# Substitutions in a nanobody against a DUF4446 domain-containing protein

The starting design is a 124-residue nanobody (VHH) that sits across strands, loops and helical residues of its target, a DUF4446 domain-containing protein from the Parcubacteria group. All structures here are computed, and the effect of each sequence change is inferred from those predictions rather than measured.

Target sequence: MFSRFQGNQSSKEQTPKELIQQVQKLQEDLANTKKELQKFQQEMKKAITKVGVIRFNPFREIGGDQSFSVALLDESNNGVVITSYYGRDVNRIYAKPIQKGSSEYQLANEETEAVKKAMQETVK

Starting binder sequence: QVQLQQSGGGLVQAGGSLRLSCAASGRTFSTQAMGWFRQAPGKEREFVGGIILGIDYPTYADSVRGRFTISRDDAKATVYLQMNSLKPEDTAVYYCATNSELSGVDDPDKYGIWGQGTQVTVSS

Here is the predicted structure of the unmutated complex.
Amino acid sequence: MFSRFQGNQSSKEQTPKELIQQVQKLQEDLANTKKELQKFQQEMKKAITKVGVIRFNPFREIGGDQSFSVALLDESNNGVVITSYYGRDVNRIYAKPIQKGSSEYQLANEETEAVKKAMQETVK
Amino acid sequence: QVQLQQSGGGLVQAGGSLRLSCAASGRTFSTQAMGWFRQAPGKEREFVGGIILGIDYPTYADSVRGRFTISRDDAKATVYLQMNSLKPEDTAVYYCATNSELSGVDDPDKYGIWGQGTQVTVSS
């Protein structure tokens, strides 16, 4: 670092050698910081960072919006949509995989809307 | 563009049975639900039963539970309504309809495409 710079900020001038060493240290720290940032950026690409929720009623006579579709997506819009269907005679929970905002399975309107909400959700 | 072609129906004595068919045609098959509705003279259209195709589990109005059964033949893109133990109050024009939503299975306003209707008459 600065030479005995512990008394440091009141030291007048640094030698050319001391300045070169400081620059080399900063270059090394910057290179390491860039590596860590790149690692975090790669890891964050697969994290679930986008969520969309749609609630609905399968039947008019059963209120409360107890059914829902939830989309959970990463930065590339890969993930899953999960639907909890609370019907009259049957209750089901199921999931459909999402790849780049779409699915190999046919999506209901509520499932599509949950995915759209997740893709539109950013920092707010 | 889905079109629905209904068949079956007619006149039957009380206690008898009929099977209605609803065949979907067209290049796009984006149906999430198939519903059966009926309308008696001077009355409002009422929900009879329906099926969420992805769940493959039918549900029924209380007035027909245990007497009516919904089934499907995916190879023919056809949904059936088997009506057993028919009563004079079952007399109505029966309609099948399709819906792209999971919500409002019993709500006729949620259905966008309707069959032409078929008369069922149950004599005393």

Numbering is sequential along each chain, not by an antibody scheme. The binder's CDR3 loop runs along target Phe56 to Arg60 and Ala108 to Glu111. CDR2 lies against target Tyr85, Asp89, Val90, Arg92 and Tyr94, while CDR1 meets target Gln106 and Ala108. From the framework, Asp62 and Arg65 form salt bridges with target Arg88 and Asp89, respectively.

Each mutant is made from the reference, meaning the best design so far, and compared with it. Substitutions are always in the binder, and target residues are marked as such.

1. Q: Would the mutant carrying p.Gln32Tyr and p.Leu102Arg bind less well than the starting design? A: Yes, it is predicted to bind less well, so the start remains the reference. Gln32 in CDR1 originally rests against target Gln106 and Ala108, and Leu102 in CDR3 against target Phe56, Ala108 and Glu111. The mutant cannot be placed reliably, so its contacts are unknown. Arginine may suit leucine's partly nonpolar site poorly, but either substitution could be responsible.

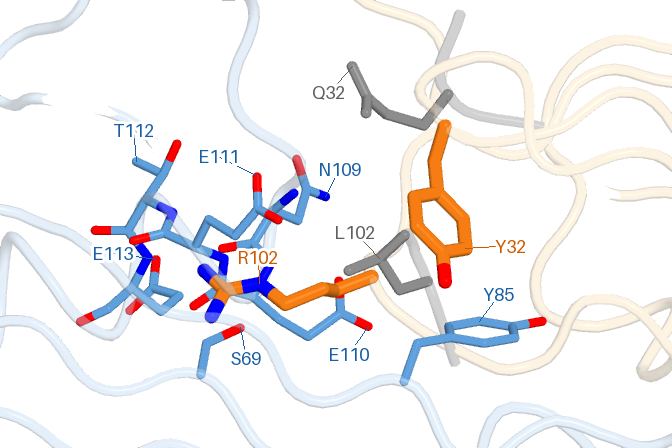
With old side chains gray, new ones orange and target residues blue, p.Leu102Arg and p.Gln32Tyr are laid onto the earlier pose beside target Tyr85 and Asn109 to Glu113. These views use one predicted model apiece and draw its polar contacts as dashes; the discussion ignores those that don't recur across predictions.

2. Q: Would p.Ile55Met with p.Glu101Thr likely compromise the binder's hold? A: Unlikely; the hold is predicted to tighten, and both are carried forward. In CDR2, Met55 touches target Tyr85, Arg92 and Tyr94, as isoleucine does. In CDR3, Thr101 stays against target Asn109 without putting a negative charge beside target Glu110. Relief of that repulsion plausibly helps, even as Leu102 loses contact with target Glu111, though methionine's share cannot be separated.

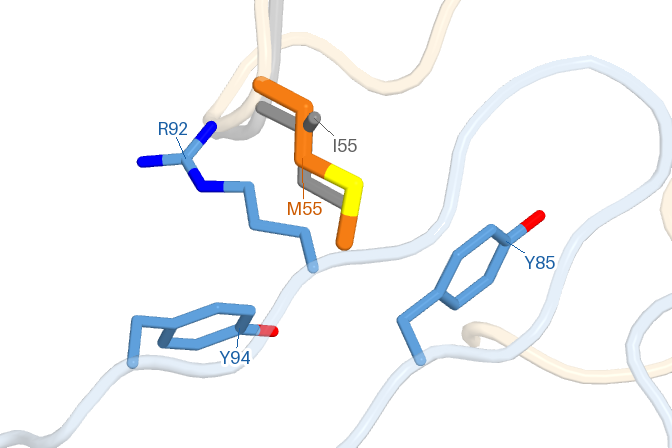
The site of p.Ile55Met, with target Tyr85, Arg92 and Tyr94.

3. Q: Is p.Ile52Asp with p.Gly104His favourable or unfavourable for binding? A: Neither; it is computed to be neutral, and the reference stands. Asp52 in CDR2 gives up isoleucine's contact with target Tyr85. His104 in CDR3 keeps glycine's backbone hydrogen bonds to target Asn57 and Pro58, and also leans against target Asn57 and Arg60. Gains and losses here and elsewhere may cancel, or each may matter little.

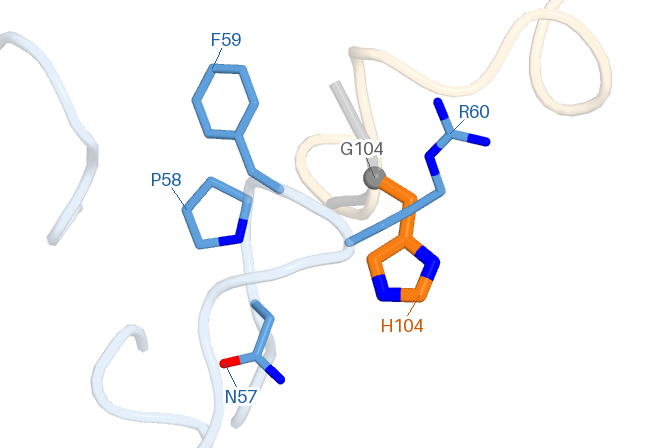
The site of p.Gly104His, with target Asn57 to Arg60.

4. Q: What consequence does p.Ile52Ser with p.Ser103Thr have for binding? A: Essentially none is predicted, and neither is kept. Position 52 again lets go of target Tyr85. Thr103 in CDR3 loses serine's contact with target Phe56 but retains a hydroxyl and the hydrogen bonds to target Glu110. Two neutral results suggest that the Ile52 contact is dispensable.

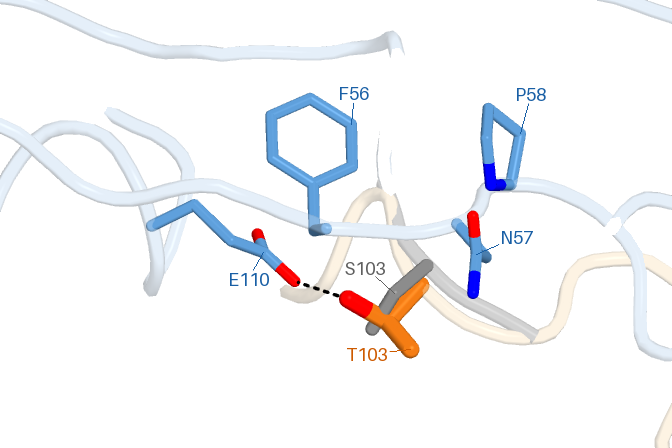
The site of p.Ser103Thr, with target Phe56 and Glu110.

5. Q: Would the mutant carrying p.Leu102Met and p.Ser103Thr bind less well than the reference? A: No, it is expected to bind about as well, and the reference is unchanged. Flexible Met102 keeps leucine's contacts with target Phe56 and Ala108 and also lies against target Thr83, Glu110 and Glu111. Thr103 behaves as before, while Thr59 loses its hydrogen bond to target Asp89. The wider reach brings no net benefit.

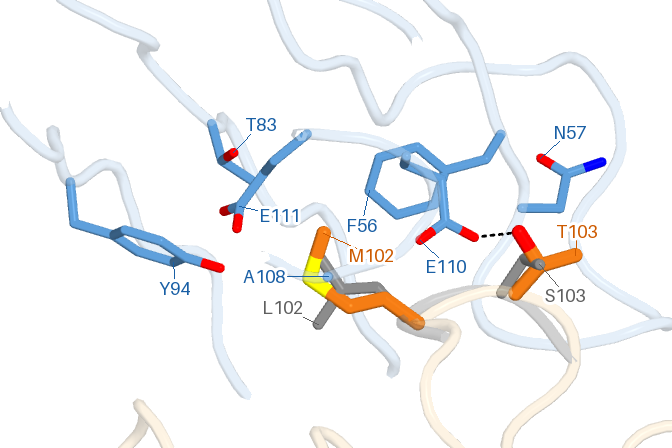
The sites of p.Leu102Met and p.Ser103Thr, with target Phe56, Thr83, Ala108 and Glu110.

6. Q: Would p.Gln32Arg with p.Thr101Glu likely compromise the binder's hold? A: Yes, the modelled hold loosens, and both are dropped. Arg32 forms no lasting contact, whereas glutamine touches target Ala108. Glu101 still meets target Asn109 but returns a negative charge to the vicinity of target Glu110. This fits the repulsion inferred from mutant 2, although the loss at position 32 may contribute.

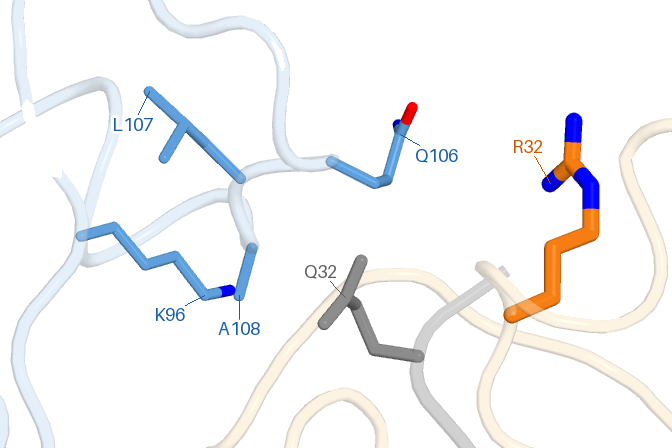
The site of p.Gln32Arg, with target Lys96 and Gln106 to Ala108.

7. Q: Is p.Ser100Phe with p.Asp106Gly favourable or unfavourable for binding? A: Strongly unfavourable in the prediction, so the reference stands. In the reference's CDR3, Ser100 hydrogen-bonds to target Asn109 through both backbone and side chain. Asp106 lies against target Phe59 and holds target Arg60 by hydrogen bonds and a salt bridge. The mutant has no dependable placement, but removing both the hydroxyl and the carboxylate may unfasten the loop.

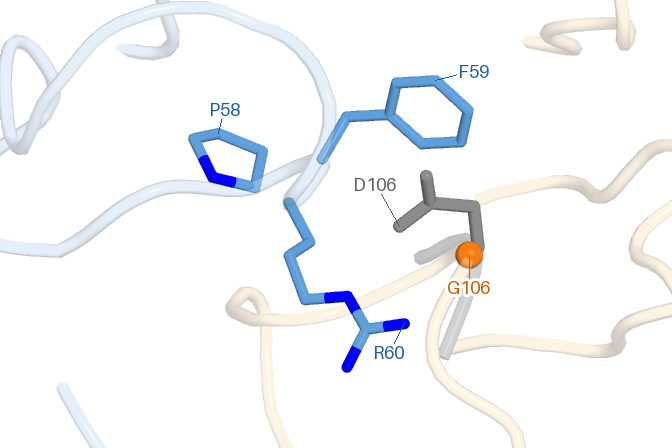
The site of p.Asp106Gly, with target Pro58, Phe59 and Arg60.

8. Q: What consequence does p.Asp106Glu with p.Pro108Ile have for binding? A: Predicted binding becomes weaker, and neither is kept. Glu106 stays against target Phe59 but abandons target Arg60 for a salt bridge with target Arg88, which loses its pairing with binder Asp62. Ile108 in CDR3 lacks even proline's glancing contact with target Arg60. Charge alone seems insufficient at position 106, though losing proline's rigidity could also matter.

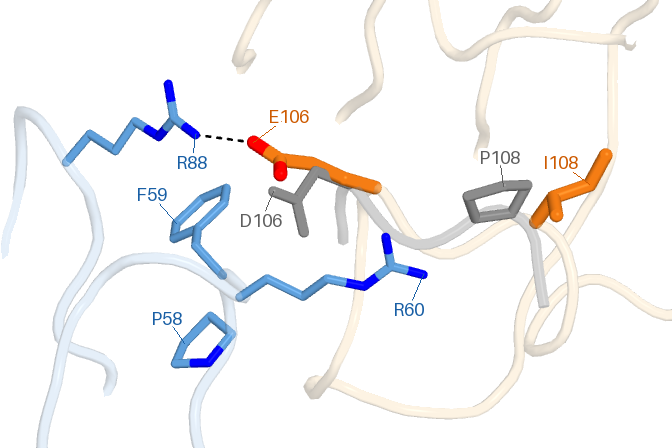
The sites of p.Asp106Glu and p.Pro108Ile, with target Phe59, Arg60 and Arg88.

9. Q: Would the mutant carrying p.Phe29Asp and p.Gly104Ser bind less well than the reference? A: No, computed binding is about the same, and the reference is retained. In CDR1, Phe29 only grazes target Gln106, whereas Asp29 hydrogen-bonds to it through the backbone. Ser104 preserves the backbone bonds to target Asn57 and Pro58. As with histidine, position 104 appears to tolerate a side chain when those bonds survive.

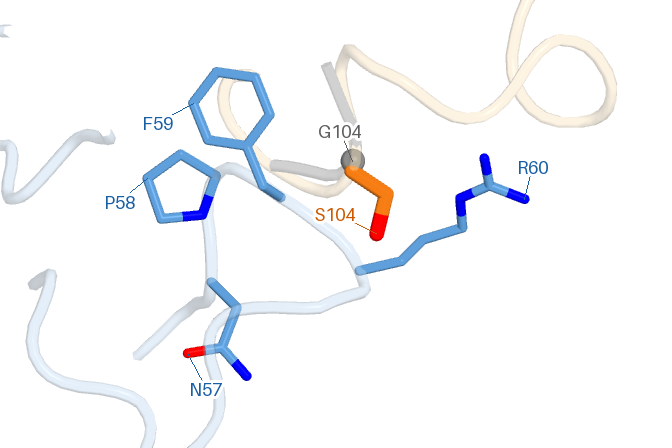
The site of p.Gly104Ser, with target Asn57 to Arg60.

10. Q: Would p.Gln32Arg with p.Asp106Trp likely compromise the binder's hold? A: Yes, a weaker hold is predicted, and both are discarded. Where this mutant sits is uncertain, so its contacts offer no explanation. Bulky, uncharged tryptophan cannot reproduce aspartate's polar bonding with target Arg60, and replacing Gln32 may again cost the contact with target Ala108.

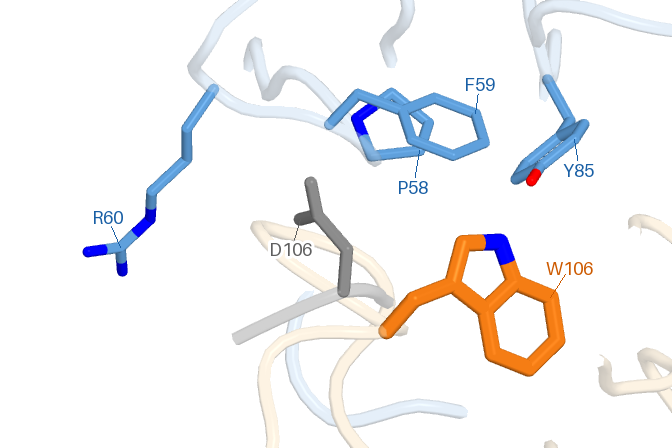
The site of p.Asp106Trp, with target Phe59, Arg60 and Tyr85.

11. Q: Is p.Ser30Asn with p.Thr101Ala favourable or unfavourable for binding? A: Favourable, as modelled, and this mutant becomes the reference. Ser30 in CDR1 merely brushes target Gln106, while the longer Asn30 settles against it and hydrogen-bonds to the backbone of target Leu107. Ala101 still touches target Asn109, so threonine's hydroxyl seems unnecessary. The new amide bond is a plausible cause, but it is not tested alone.

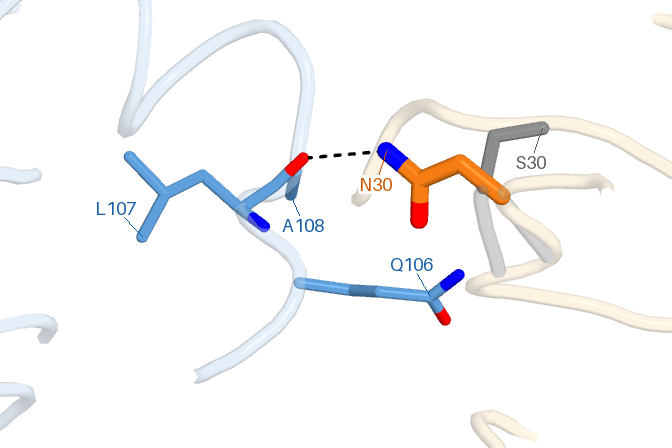
The site of p.Ser30Asn, with target Gln106, Leu107 and Ala108.

12. Q: What consequence does p.Leu102Tyr with p.Ser103Leu have for binding? A: Binding is expected to weaken, and the reference stands. Tyr102 keeps leucine's contacts and adds others, including hydrogen bonds to target Lys96 and Glu111. Leu103 shifts from target Phe56 to target Asn57 and loses the side-chain hydrogen bond to target Glu110, keeping the backbone one. The missing hydroxyl may outweigh tyrosine's gains, or the larger ring may itself fit poorly.

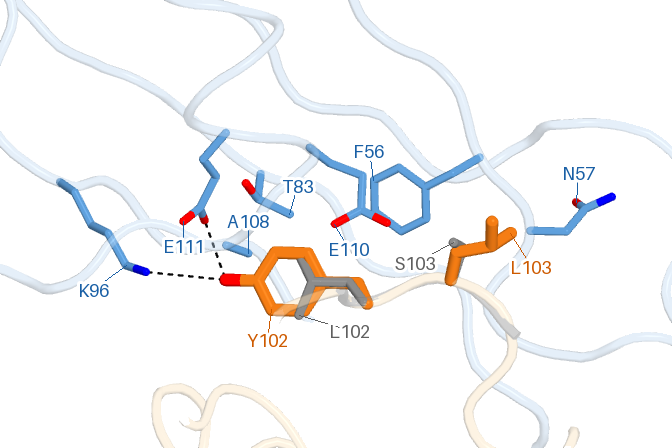
The sites of p.Leu102Tyr and p.Ser103Leu, with target Phe56, Asn57, Lys96, Glu110 and Glu111.

13. Q: Would the mutant carrying p.Ile52Thr and p.Gly104Pro bind less well than the reference? A: Yes, it is predicted to bind far less well and is dropped. Thr52 hardly reaches target Tyr85. Pro104 touches target Phe59 and Arg60 but loses the backbone bonds to target Asn57 and Pro58. Proline, which lacks an amide hydrogen and restricts backbone shape, is the likelier cause, since mutants 3 and 4 tolerate losing the position 52 contact.

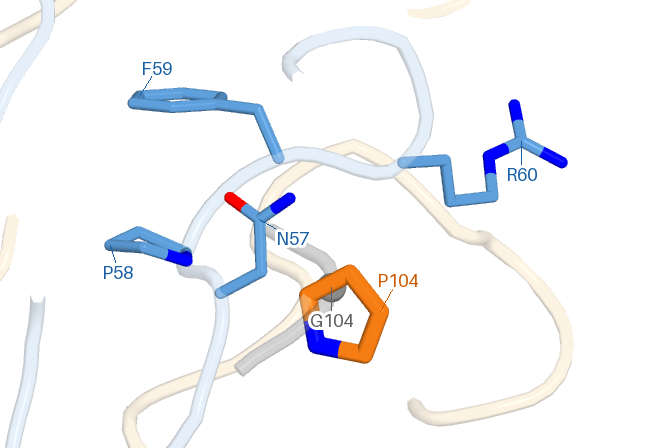
The site of p.Gly104Pro, with target Asn57 to Arg60.

14. Q: Would p.Gly54Leu with p.Asn99Ser likely compromise the binder's hold? A: Unlikely; the computed hold tightens, and both enter the reference. Gly54 in CDR2 has no consistent partner, whereas Leu54 rests against target Tyr94. Neither asparagine nor serine at position 99 in CDR3 makes lasting contact. Nonpolar contact with the aromatic residue is the simplest explanation, though Ser99 could act indirectly through loop shape.

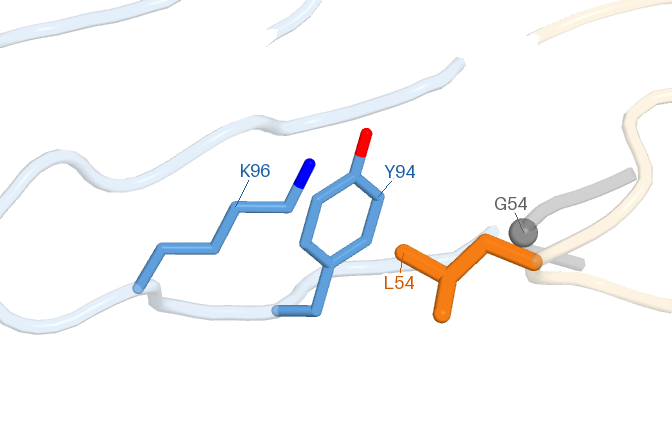
The site of p.Gly54Leu, with target Tyr94 and Lys96.

15. Q: Is p.Tyr57Arg with p.Val105Ile favourable or unfavourable for binding? A: The prediction is favourable, and both are carried forward. Arg57 in CDR2 keeps tyrosine's contacts with target Asp89 and Val90. Ile105 in CDR3 keeps valine's backbone bond to target Pro58 and its contact with target Phe59. Positive charge near the aspartate, or more nonpolar bulk against the ring, may help. Meanwhile Leu102 reaches target Tyr85, and Asp106 trades its salt bridge with target Arg60 for a hydrogen bond to the backbone of target Glu61, suggesting that this bridge is not essential.

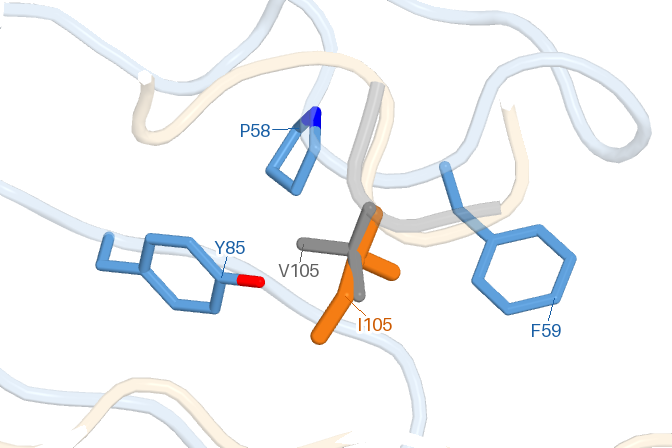
The site of p.Val105Ile, with target Pro58, Phe59 and Tyr85.

16. Q: What consequence does p.Leu102Val with p.Asp107Glu have for binding? A: Modelled binding becomes weaker, and neither is kept. The shorter Val102 still meets target Phe56 and Ala108 and now presses against target Glu110, but loses target Tyr85 and Glu111. Glu107 in CDR3 touches target Arg60 without aspartate's salt bridge, and the backbone of Asp106 loses its bond to that arginine. Side-chain length may matter at either position.

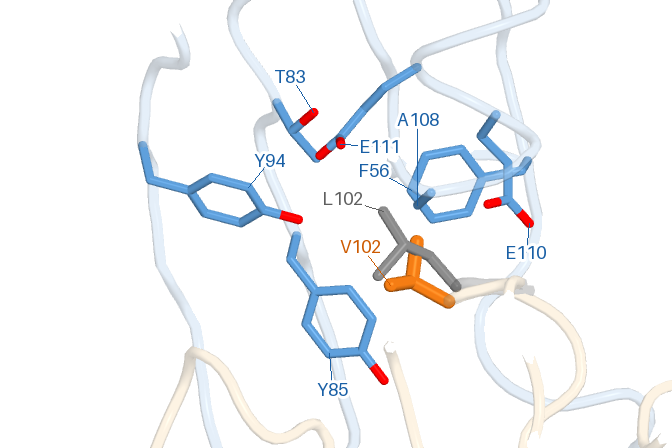
The site of p.Leu102Val, with target Phe56, Tyr85, Ala108, Glu110 and Glu111.

17. Q: Would the mutant carrying p.Asn30Trp and p.Met55Val bind less well than the reference? A: Yes, less well by prediction, so the reference stands. Trp30 only skims target Gln106 and lacks asparagine's bond to target Leu107. Val55 retains methionine's contacts with target Tyr85, Val90 and Arg92. This points toward position 30, but other contacts shift too: Gln32 gains hydrogen bonds, while Ser100 loses one to target Asn109.

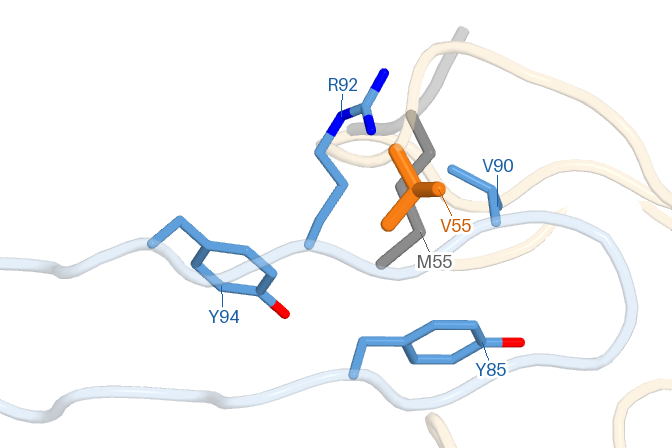
The site of p.Met55Val, with target Tyr85, Val90, Arg92 and Tyr94.

18. Q: Would p.Arg57Leu with p.Pro108Asn likely compromise the binder's hold? A: Yes, the hold is expected to suffer, and both are dropped. Leu57 touches target Tyr85 and Val90 but leaves target Asp89, as does binder Thr59. Asn108 loses proline's faint contact with target Arg60. Leucine may be a poor neighbour for the aspartate, although both mutants that replace Pro108 fare worse, so loop rigidity remains another explanation.

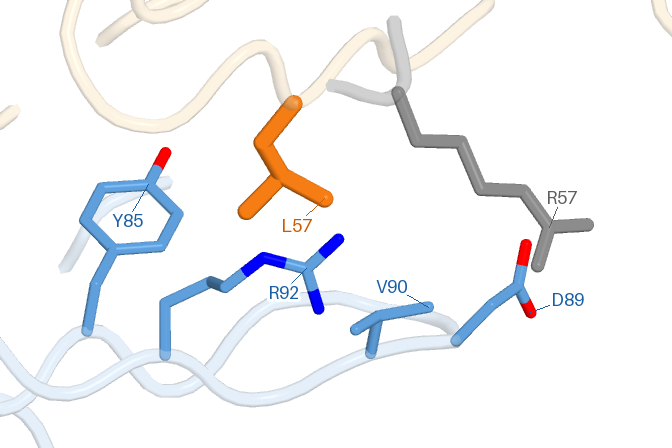
The site of p.Arg57Leu, with target Tyr85, Asp89, Val90 and Arg92.

The best design overall is mutant 15, which has a confidently modelled interface and is predicted to bind far better than the start. Relative to the start, it carries p.Ser30Asn, p.Gly54Leu, p.Ile55Met, p.Tyr57Arg, p.Asn99Ser, p.Glu101Ala and p.Val105Ile.

Final binder sequence: QVQLQQSGGGLVQAGGSLRLSCAASGRTFNTQAMGWFRQAPGKEREFVGGIILLMDRPTYADSVRGRFTISRDDAKATVYLQMNSLKPEDTAVYYCATSSALSGIDDPDKYGIWGQGTQVTVSS

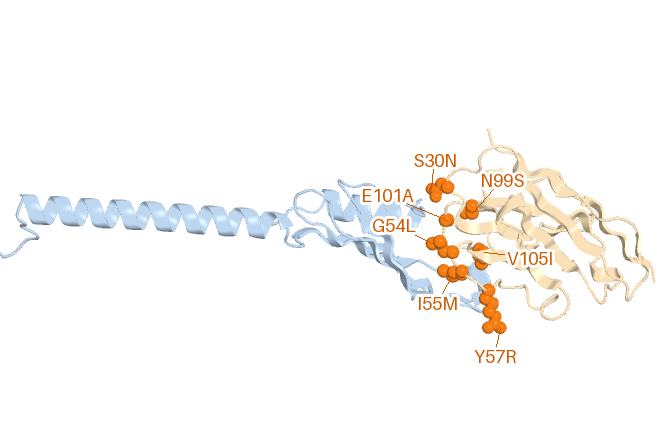
The whole final complex, with the target pale blue, the binder pale orange and side chains that differ from the start as orange spheres.

Because substitutions come in pairs, this target's preferences at single positions are inferences. The predictions favour a CDR3 that carries much of the interface, bonding backbone to backbone through Ser100 with target Asn109, and through positions 104 and 105 with target Asn57 and Pro58. They favour a small, uncharged residue at 101, leucine or methionine at 102 against target Phe56, and a small hydroxyl side chain at 103 for target Glu110. Ile105 against target Phe59, aspartates at 106 and 107 beside target Arg60, and Pro108 complete the preferred loop.

Around it, the predictions favour amides at 30 and 32 along target Gln106 to Ala108, nonpolar Leu54 and Met55 against target Tyr94 and Tyr85, and Arg57 beside target Asp89. The framework retains Phe47 against target Phe59 and its salt bridges to target Arg88 and Asp89. Positions 29 and 52 appear tolerant.

The predictions disfavour glutamate at 101, proline at 104, and pairs that replace Asp106 or remove the hydroxyl at 100 or 103. Even swapping aspartate for glutamate at 106 or 107 accompanies weaker predicted binding, and extra contacts do not by themselves make a better design.